Target (a DUF4376 domain-containing protein from Methyloversatilis): MGILYSAETGGFYLTRVHGDSIPQDAVNITADEHVSLLSGMSSGLRIVPGDGGVPLLQSPDEASIDELRGRKMLEIEQARDAAIVGGFDFNGTRFDSDAKSIQRINGAVTLSLLNPAFETDWITFDNSLVTLNATQLAGLGVAAGLHEKAQIFRARQLKDQALAATTREQLAAITW

Starting minibinder: MTEEELEKFIEEFEKKIKENAEKAVEELKEMVKNGEVSKEFYAAVIYLFIGEITFEEFVKWYKIWKARQ

The predicted pose of the binder on its target:
């Protein structure tokens, strides 16, 4: 039984199953090599093409600097998105910043601009109850907007550092 | 105000929001009360910061509004 690995697709193929669908670059591997590669993957290693298209196990520490940069960029984007919806401080109290909460804040700001006497009760991040008047609702709204802007600009700054990095140590030093 | 003066005003207001957003809004409301800015300008600044309008839309609005005064 023939087992093959394609560097182009990163896939394993069986002669009796895939036949003519096997990529032209595919190389033969033994059943023992195939088992060893799968065992390494389950242990957290990656399969990468080596010389001649032969599959090798690579630890995460052996990734190219371009690959590490891409991972760092994704990490920064995920941290940004989590921070945006992770709440923000206003007047010494923490408020929710998920999409529904932002919609409620913006609606309350609009009501506060139409009616200077508008007041409403609000459930905070920690489930406490506060009463907010029109000035406080406008303040809450601008604080929420600045919170989102701050996360976006922080992410851009860190991504610019990741793009400029030339060493693994420089990339590893970039943190949220 | 010119576009440059508007940008500087918005940058200064942003710094005040970072320190204390309620106090920053109170100060802007006081400027309305004192006649230093209009209530329309106050609302436009709030809408800018909550993301209902962009800075470009804010400037365009200001130029049209100012021309009618």
């Amino acid at each position: 039984m023939g087992i093959l690995y394609s560097a182009e697709t990163g896939g394993f193929y069986l002669t009796r199953v895939h036949g003519d669908s096997i990529p032209q670059d595919a190389v033969n591997i033994t059943a023992d090599e195939h088992v060893s590669l799968l065992s390494g993957m389950s242990s957290g290693l990656r399969i990468v093409p080596g010389d001649g298209g032969v599959p090798l196990l690579q630890s995460p520490d052996e990734a190219s600097i371009d690959e590490l940069r891409g991972r760092k960029m994704l990490e920064i984007e995920q941290a940004r998105d989590a921070a945006i919806v992770g709440g923000f401080d206003f007047n010494g109290t923490r408020f929710d910043s998920d999409a529904k909460s932002i919609q409620r804040i913006n609606g309350a700001v609009t009501l506060s601009l139409l009616n200077p006497a508008f007041e409403t009760d609000w459930i905070t991040f920690d489930n406490s109850l506060v009463t907010l008047n029109a000035t406080q609702l406008a303040g809450l709204g601008v604080a929420a907007g600045l919170h989102e802007k701050a996360q976006i600009f922080r992410a851009r700054q860190l991504k610019d550092q990741a793009l400029a990095a030339t060493t693994r140590e420089q990339l590893a030093a970039i943190t949220w | 105000m010119t576009e440059e003066e508007l940008e500087k005003f918005i940058e200064e207001f942003e710094k005040k929001i970072k320190e204390n957003a309620e106090k920053a809004v109170e100060e802007l409301k006081e400027m309305v009360k004192n006649g230093e800015v209009s209530k329309e300008f106050y609302a436009a600044v709030i809408y800018l910061f909550i993301g209902e309008i962009t800075f470009e839309e804010f400037v365009k609005w200001y130029k049209i509004w100012k021309a009618r005064q």

The target site is mostly helical: N106, V109, T110 and L113 on one side, a stretch from T135 to K149 on the other, and nearby F90 in a strand and N91 in a loop. Binder helix 1 meets L146 and K149, helix 2 covers F90, N91 and the region around T135, and helix 3 lies against L113 and V142. Throughout, residues numbered 90 or above are the target's, and lower numbers are the binder's.

All structures and binding changes here are computed, not measured in a lab. Each variant is made from the best design so far, the incumbent, and compared with it.

## Variant 1

What follows from A21P, E22K, A43E and I50S? Predicted binding weakens greatly. No reliable complex emerges, so any explanation is inference. Proline may distort helix 2 where A21 meets F90 and G139, lysine replaces the hydrogen-bond partner of N91, and glutamate brings charge near L113. Serine offers little to the largely nonpolar patch that I50 covers around V109, G141 and V142.

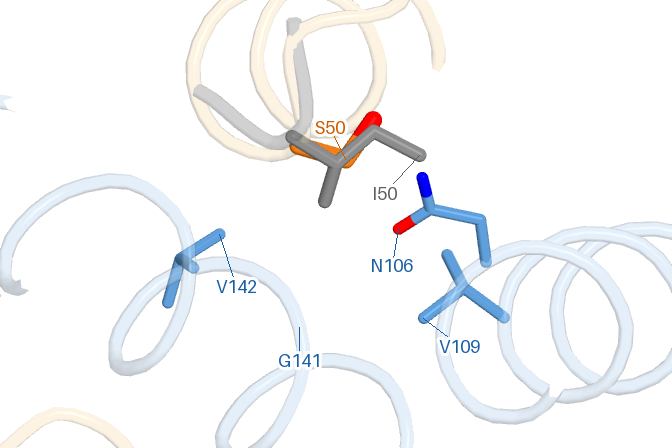
I50S overlaid on the earlier pose near N106, V109, G141 and V142, with the old side chain gray, the new one orange and target residues blue. Only one of the repeated predictions is pictured each time, with dashes for its possible hydrogen bonds; some don't hold up in repeat predictions, and the text doesn't count them.

## Variant 2

How do E7K and I64E fare? The variant is a better predicted binder and becomes the incumbent. Neither position, in helices 1 and 4, steadily touches the target before or after, so contacts do not explain the gain. In this design, K18 rests against L146 and E26 against T135.

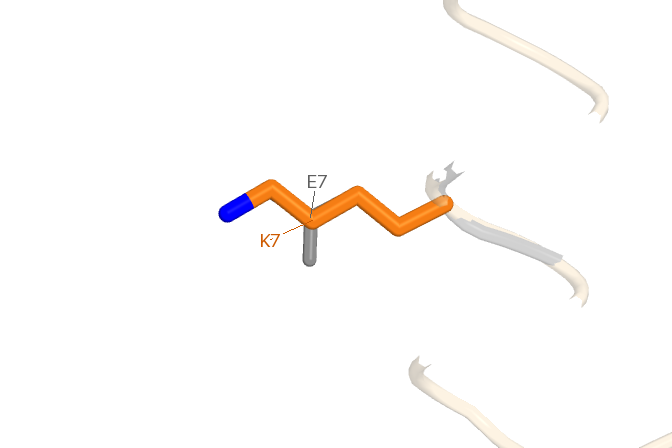
E7K, with no target residue close enough to draw.

## Variant 3

What do V25Q and I50Q do? They are computed to be strongly unfavorable, and the binder's placement becomes uncertain. V25 in helix 2 sits against T135 and A138, while I50 in helix 3 covers V109, G141 and V142. Longer, polar glutamines plausibly suit these close nonpolar contacts poorly.

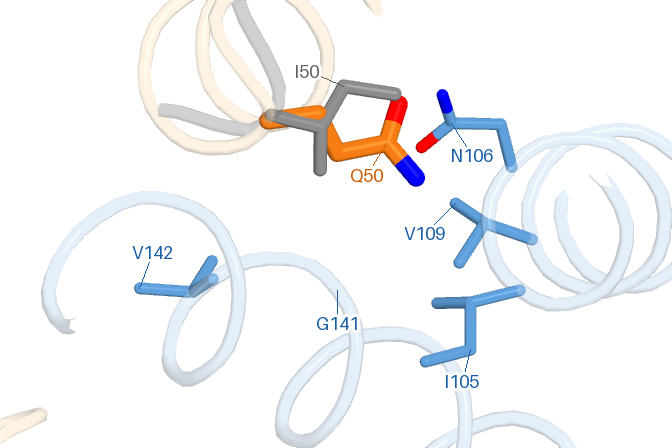
I50Q among target residues I105, N106, V109, G141 and V142.

## Variant 4

And E22D with Y47F? This variant is predicted to bind far more weakly. The shorter D22 keeps F90 and the hydrogen bond to N91 but no longer reaches Q136. F47 still touches L113 but lacks the hydroxyl that bonded to T110. K18 also leaves L146, and I46 leaves V142. These losses may add up, though neither substitution can be singled out.

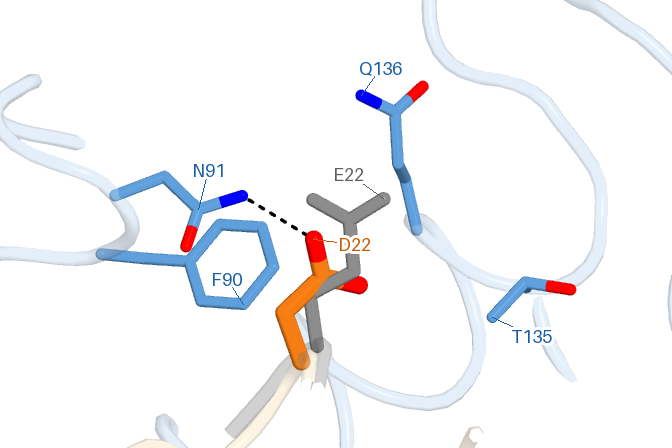
E22D beside target residues F90, N91, T135 and Q136.

## Variant 5

How does the set A21P, V25L, F49L and I50V perform? It underperforms badly in silico, with no dependable binding geometry. Proline may again disturb helix 2. The other substitutions stay hydrophobic but reshape the surface, adding bulk near A138 and removing it over V142.

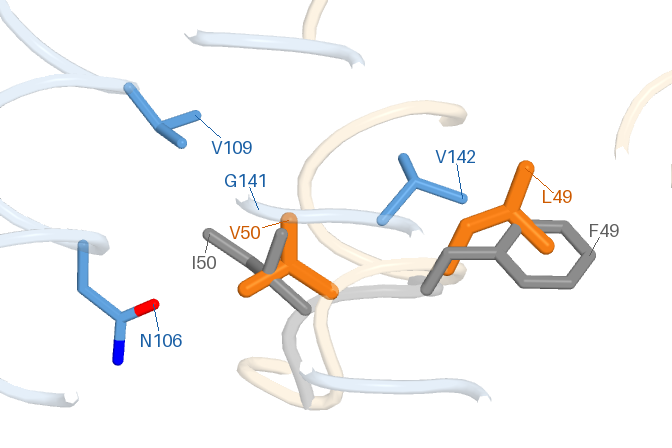
I50V and F49L near target residues N106, V109, G141 and V142.

## Variant 6

What comes of E22Q and F49M? The result is a poorer predicted binder. Q22 stays against F90 and Q136 and touches N91, but without the hydrogen bond. M49 takes over phenylalanine's contact with V142. Elsewhere A21 gains A143, K18 loses L146, and V25 and E26 lose T135, suggesting a small shift of helix 2.

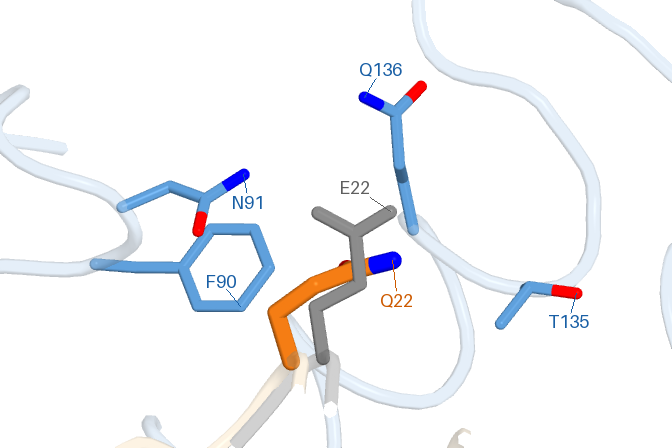
E22Q beside target residues F90, N91, T135 and Q136.

## Variant 7

Suppose E22Q is paired with E14M? The pair is predicted to weaken binding sharply. In helix 1, M14 keeps the contact with L146 but, being uncharged, cannot keep the salt bridge to K149. Q22 again lacks the N91 hydrogen bond, and V25 and E26 lose T135. The larger drop than in variant 6 suggests that the salt bridge matters, although position 49 also differs.

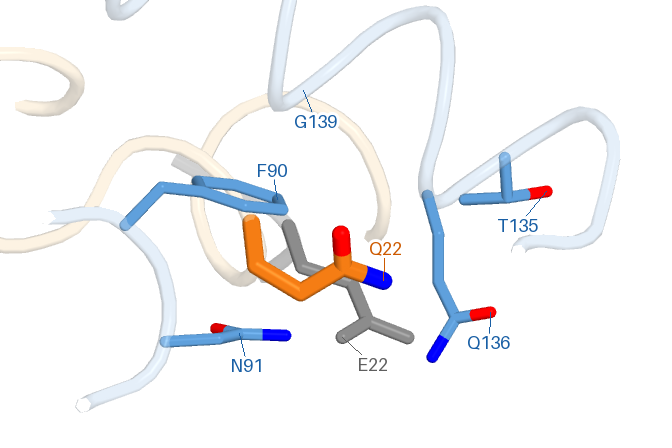
E22Q near target residues F90, N91, T135, Q136 and G139.

## Variant 8

What is the effect of K18V and E26H? The variant is a much poorer predicted binder, and its position on the target is unresolved. Valine lacks the reach that brings K18 to L146 and is less comfortable in a helix. Histidine puts a rigid ring where flexible E26 meets T135. Either could contribute.

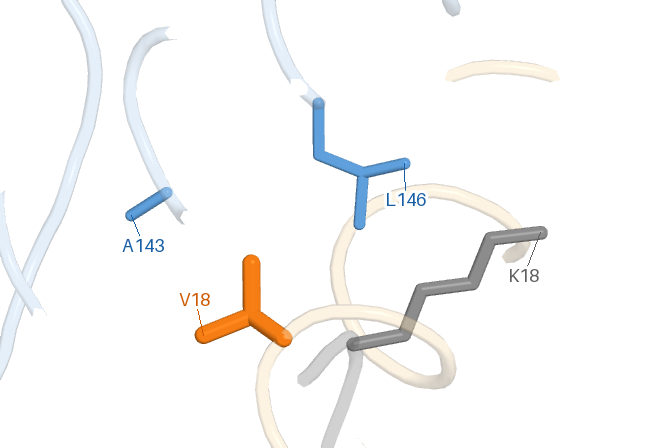
K18V overlaid on the earlier pose, near target residues A143 and L146.

## Variant 9

What about E22Q with Y42T? It is computed to be highly unfavorable. In helix 3, small T42 loses the contact that tyrosine makes with L113, a plausible cost. Q22 loses Q136 but this time does hydrogen-bond to N91, so that bond alone cannot secure a good prediction. New contacts from A21 to A143 and from E52 to N106 do not compensate.

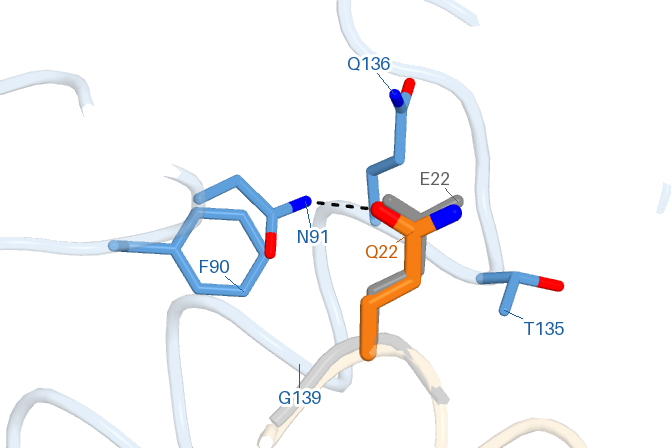
E22Q with target residues F90, N91, T135, Q136 and G139.

## Variant 10

Where do K18M, E26N, I50T and E52D lead? To much weaker predicted binding. M18 and N26 preserve the contacts with L146 and T135, and loop residue 52 only grazes N106 in either form. The visible loss is at T50, which keeps G141 but gives up V109 and V142. Smaller, more polar threonine is the likeliest cause, though it is not tested alone.

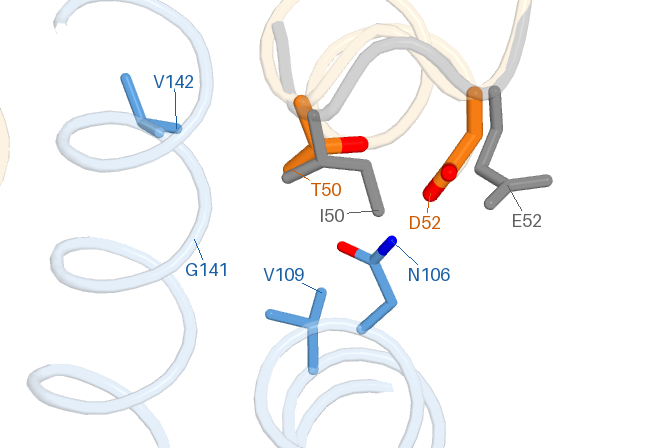
I50T and E52D near target residues N106, V109, G141 and V142.

## Variant 11

How do E14M, V25M, F49Y and I50F turn out? They underperform severely in silico, yielding no trustworthy complex. M14 cannot pair with the charge of K149. The others enlarge side chains that face A138, G141 and V142, where the target helix probably leaves little spare room.

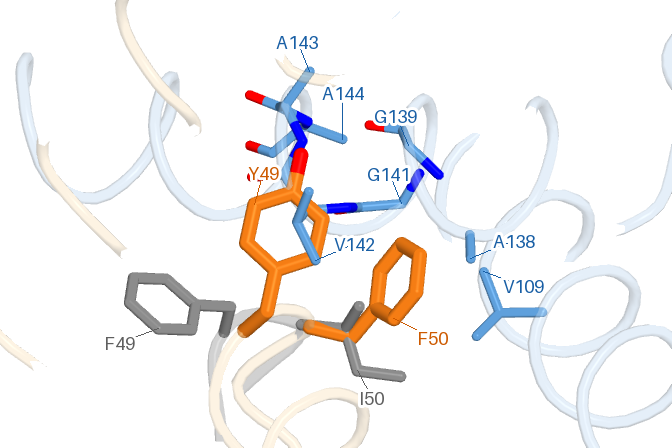
I50F and F49Y overlaid on the earlier pose, near target residues including V109, A138, G141 and V142.

## Variant 12

What happens with A21T and Y47L? The variant is predicted to bind much more weakly. T21 adds V142 and A143 to alanine's contacts with F90 and G139, while L47 keeps L113 but cannot bond to T110. E14 and K18 both lose L146, perhaps because the bulkier threonine lifts helix 1 away. Added contacts at one spot need not mean a better overall fit.

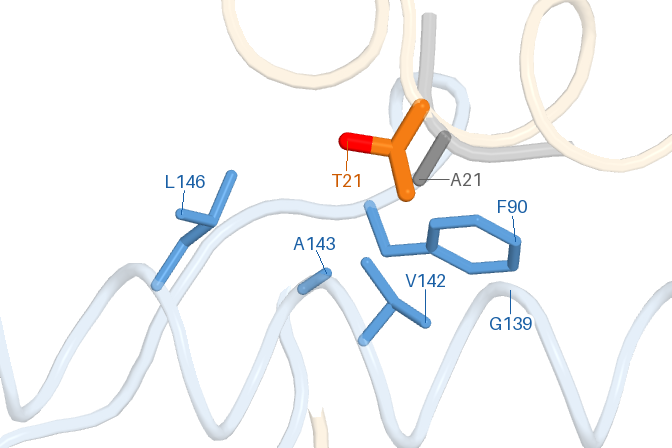
A21T among target residues F90, G139, V142, A143 and L146.

## Variant 13

What do E22K and F49L bring? A far poorer predicted binder, with no settled placement. Lysine reverses the charge beside F90 and Q136 and cannot accept a hydrogen bond from N91. Leucine may also fit V142 less well than phenylalanine does, but the two effects cannot be separated.

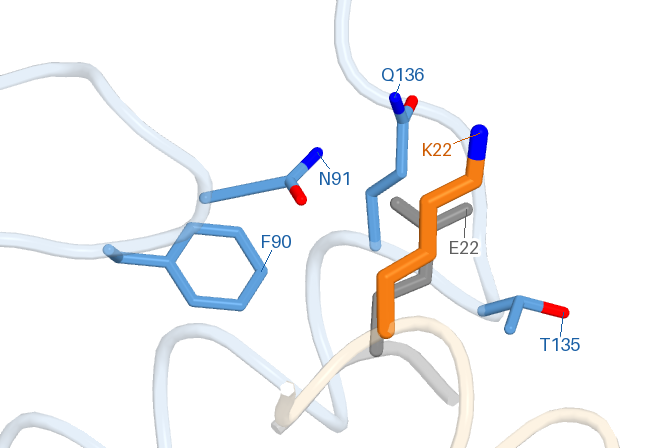
E22K beside target residues F90, N91, T135 and Q136.

## Variant 14

What results from Y42W and I46L? They are predicted to weaken binding greatly. Both helix 3 residues still touch L113, but L46 trades V142 for A138, and V25 loses T135. These modest changes do not clearly explain so large a drop, though the larger ring and different branching may seat the helix less well.

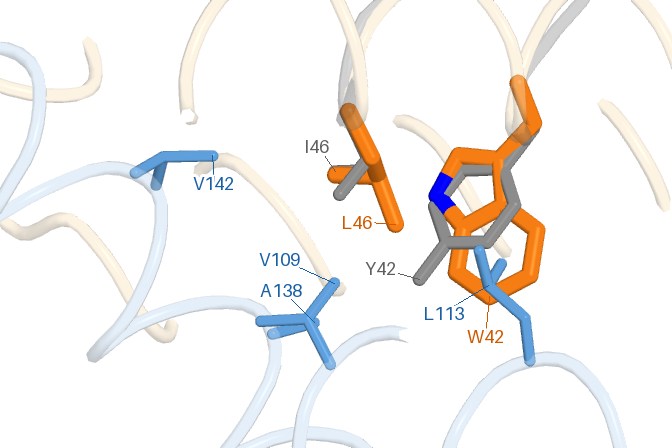
I46L and Y42W near target residues V109, L113, A138 and V142.

## Variant 15

How does the combination N20A, E22D, I46L and Y47F do? It is computed to be very unfavorable, and the modelled complex is unreliable. Loop residue N20 only brushes N91, so the other substitutions seem likelier causes. They combine the changes of variant 4 with the leucine of variant 14, altering the surfaces facing both Q136 and L113.

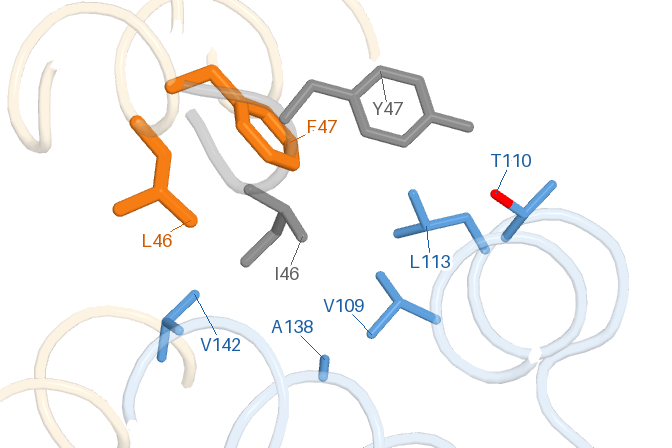
Y47F and I46L overlaid on the earlier pose, near target residues V109, T110, L113, A138 and V142.

## Variant 16

What of E14Q, I17L, V25K and K29Y? Predicted binding falls steeply, and no convincing arrangement appears. Q14 gives up the charge that pairs with K149, and L17 reshapes the side chain against V142 and L146. K25 brings charge into the close contact with A138, while Y29 replaces the lysine that hydrogen-bonds to T135. Any of these might be costly.

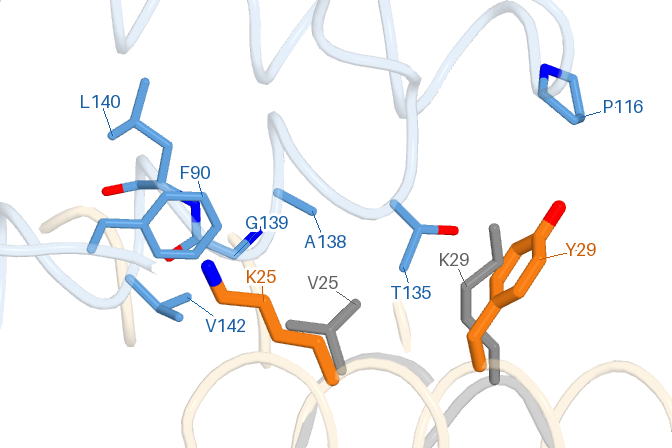
V25K and K29Y overlaid on the earlier pose, near target residues including F90, T135, A138 and G139.

## Variant 17

What is the outcome of E19K, E26K, V37I and F49M? The variant is predicted to bind more tightly and becomes the incumbent. K26 keeps the contact with T135 and M49 the one with V142, while positions 19 and 37 have no steady target contact. The contacts do not explain the gain: K18 loses its hold on L146, I46 leaves V142, and Y47 loses its bond to T110, so none of these appears essential. Since M49 is tolerated here, E22Q becomes the likelier liability in variant 6.

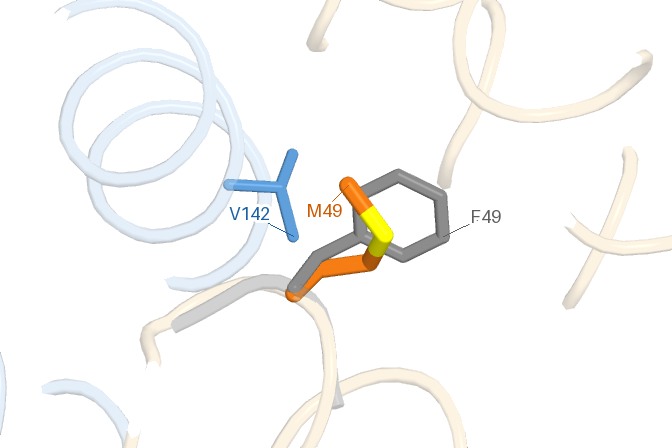
F49M beside target residue V142.

## Variant 18

How do K18L, V25L, M49I and I50F compare? They underperform by a wide margin in silico, without a credible bound arrangement. K18 by now only grazes L146. More plausibly, leucine crowds A138, branched isoleucine adapts to V142 less readily than methionine, or phenylalanine overfills the space by V109 and G141.

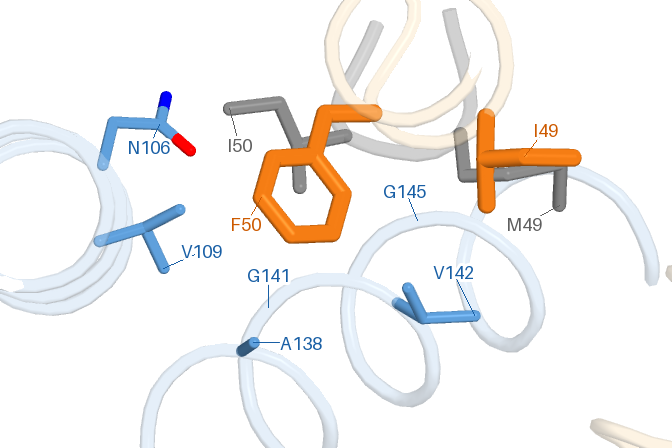
I50F and M49I near target residues N106, V109, A138, G141, V142 and G145.

## The resulting design

Variant 17 is the best overall and a far better predicted binder than the start, with a confidently modelled interface. It carries E7K and I64E from variant 2, plus E19K, E26K, V37I and F49M.

Final sequence: MTEEELKKFIEEFEKKIKKNAEKAVKELKEMVKNGEISKEFYAAVIYLMIGEITFEEFVKWYKEWKARQ

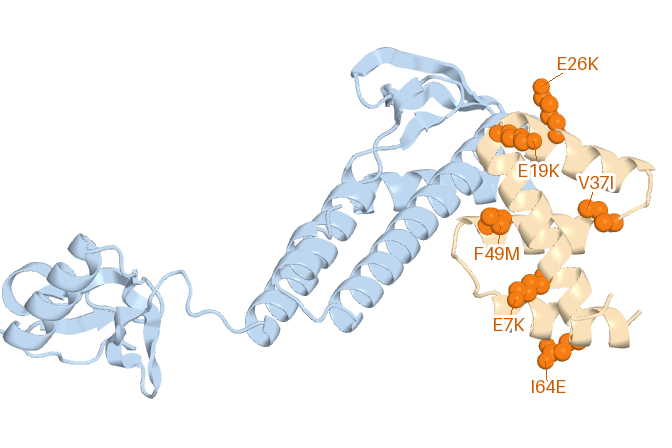
The final complex, with the target pale blue, the binder pale orange and side chains that differ from the start as orange spheres.

## What this target wants

Every variant changes several residues, so preferences at single positions remain inferences. The predictions favor a closely fitted nonpolar core: I17 against V142 and L146, small A21 against F90 and G139, V25 against A138, and I50 over V109, G141 and V142. Y42, I46 and Y47 cover L113, and either methionine or phenylalanine at 49 suits V142.

Around this core, they favor glutamate at 14 for the salt bridge to K149, and glutamate at 22 to reach N91 and Q136. K29 and E52 add hydrogen bonds to T135 and N106, and position 26 accepts lysine or glutamate.

The predictions argue against proline or added bulk at 21, larger side chains at 25, removing either of those acidic groups at 14 and 22, and reshaping the residues around L113. Every variant that replaces I50, whether with a polar, smaller or aromatic residue, is a much poorer predicted binder. Both predicted gains leave these positions intact and come from sets of substitutions lying mostly or wholly outside the core.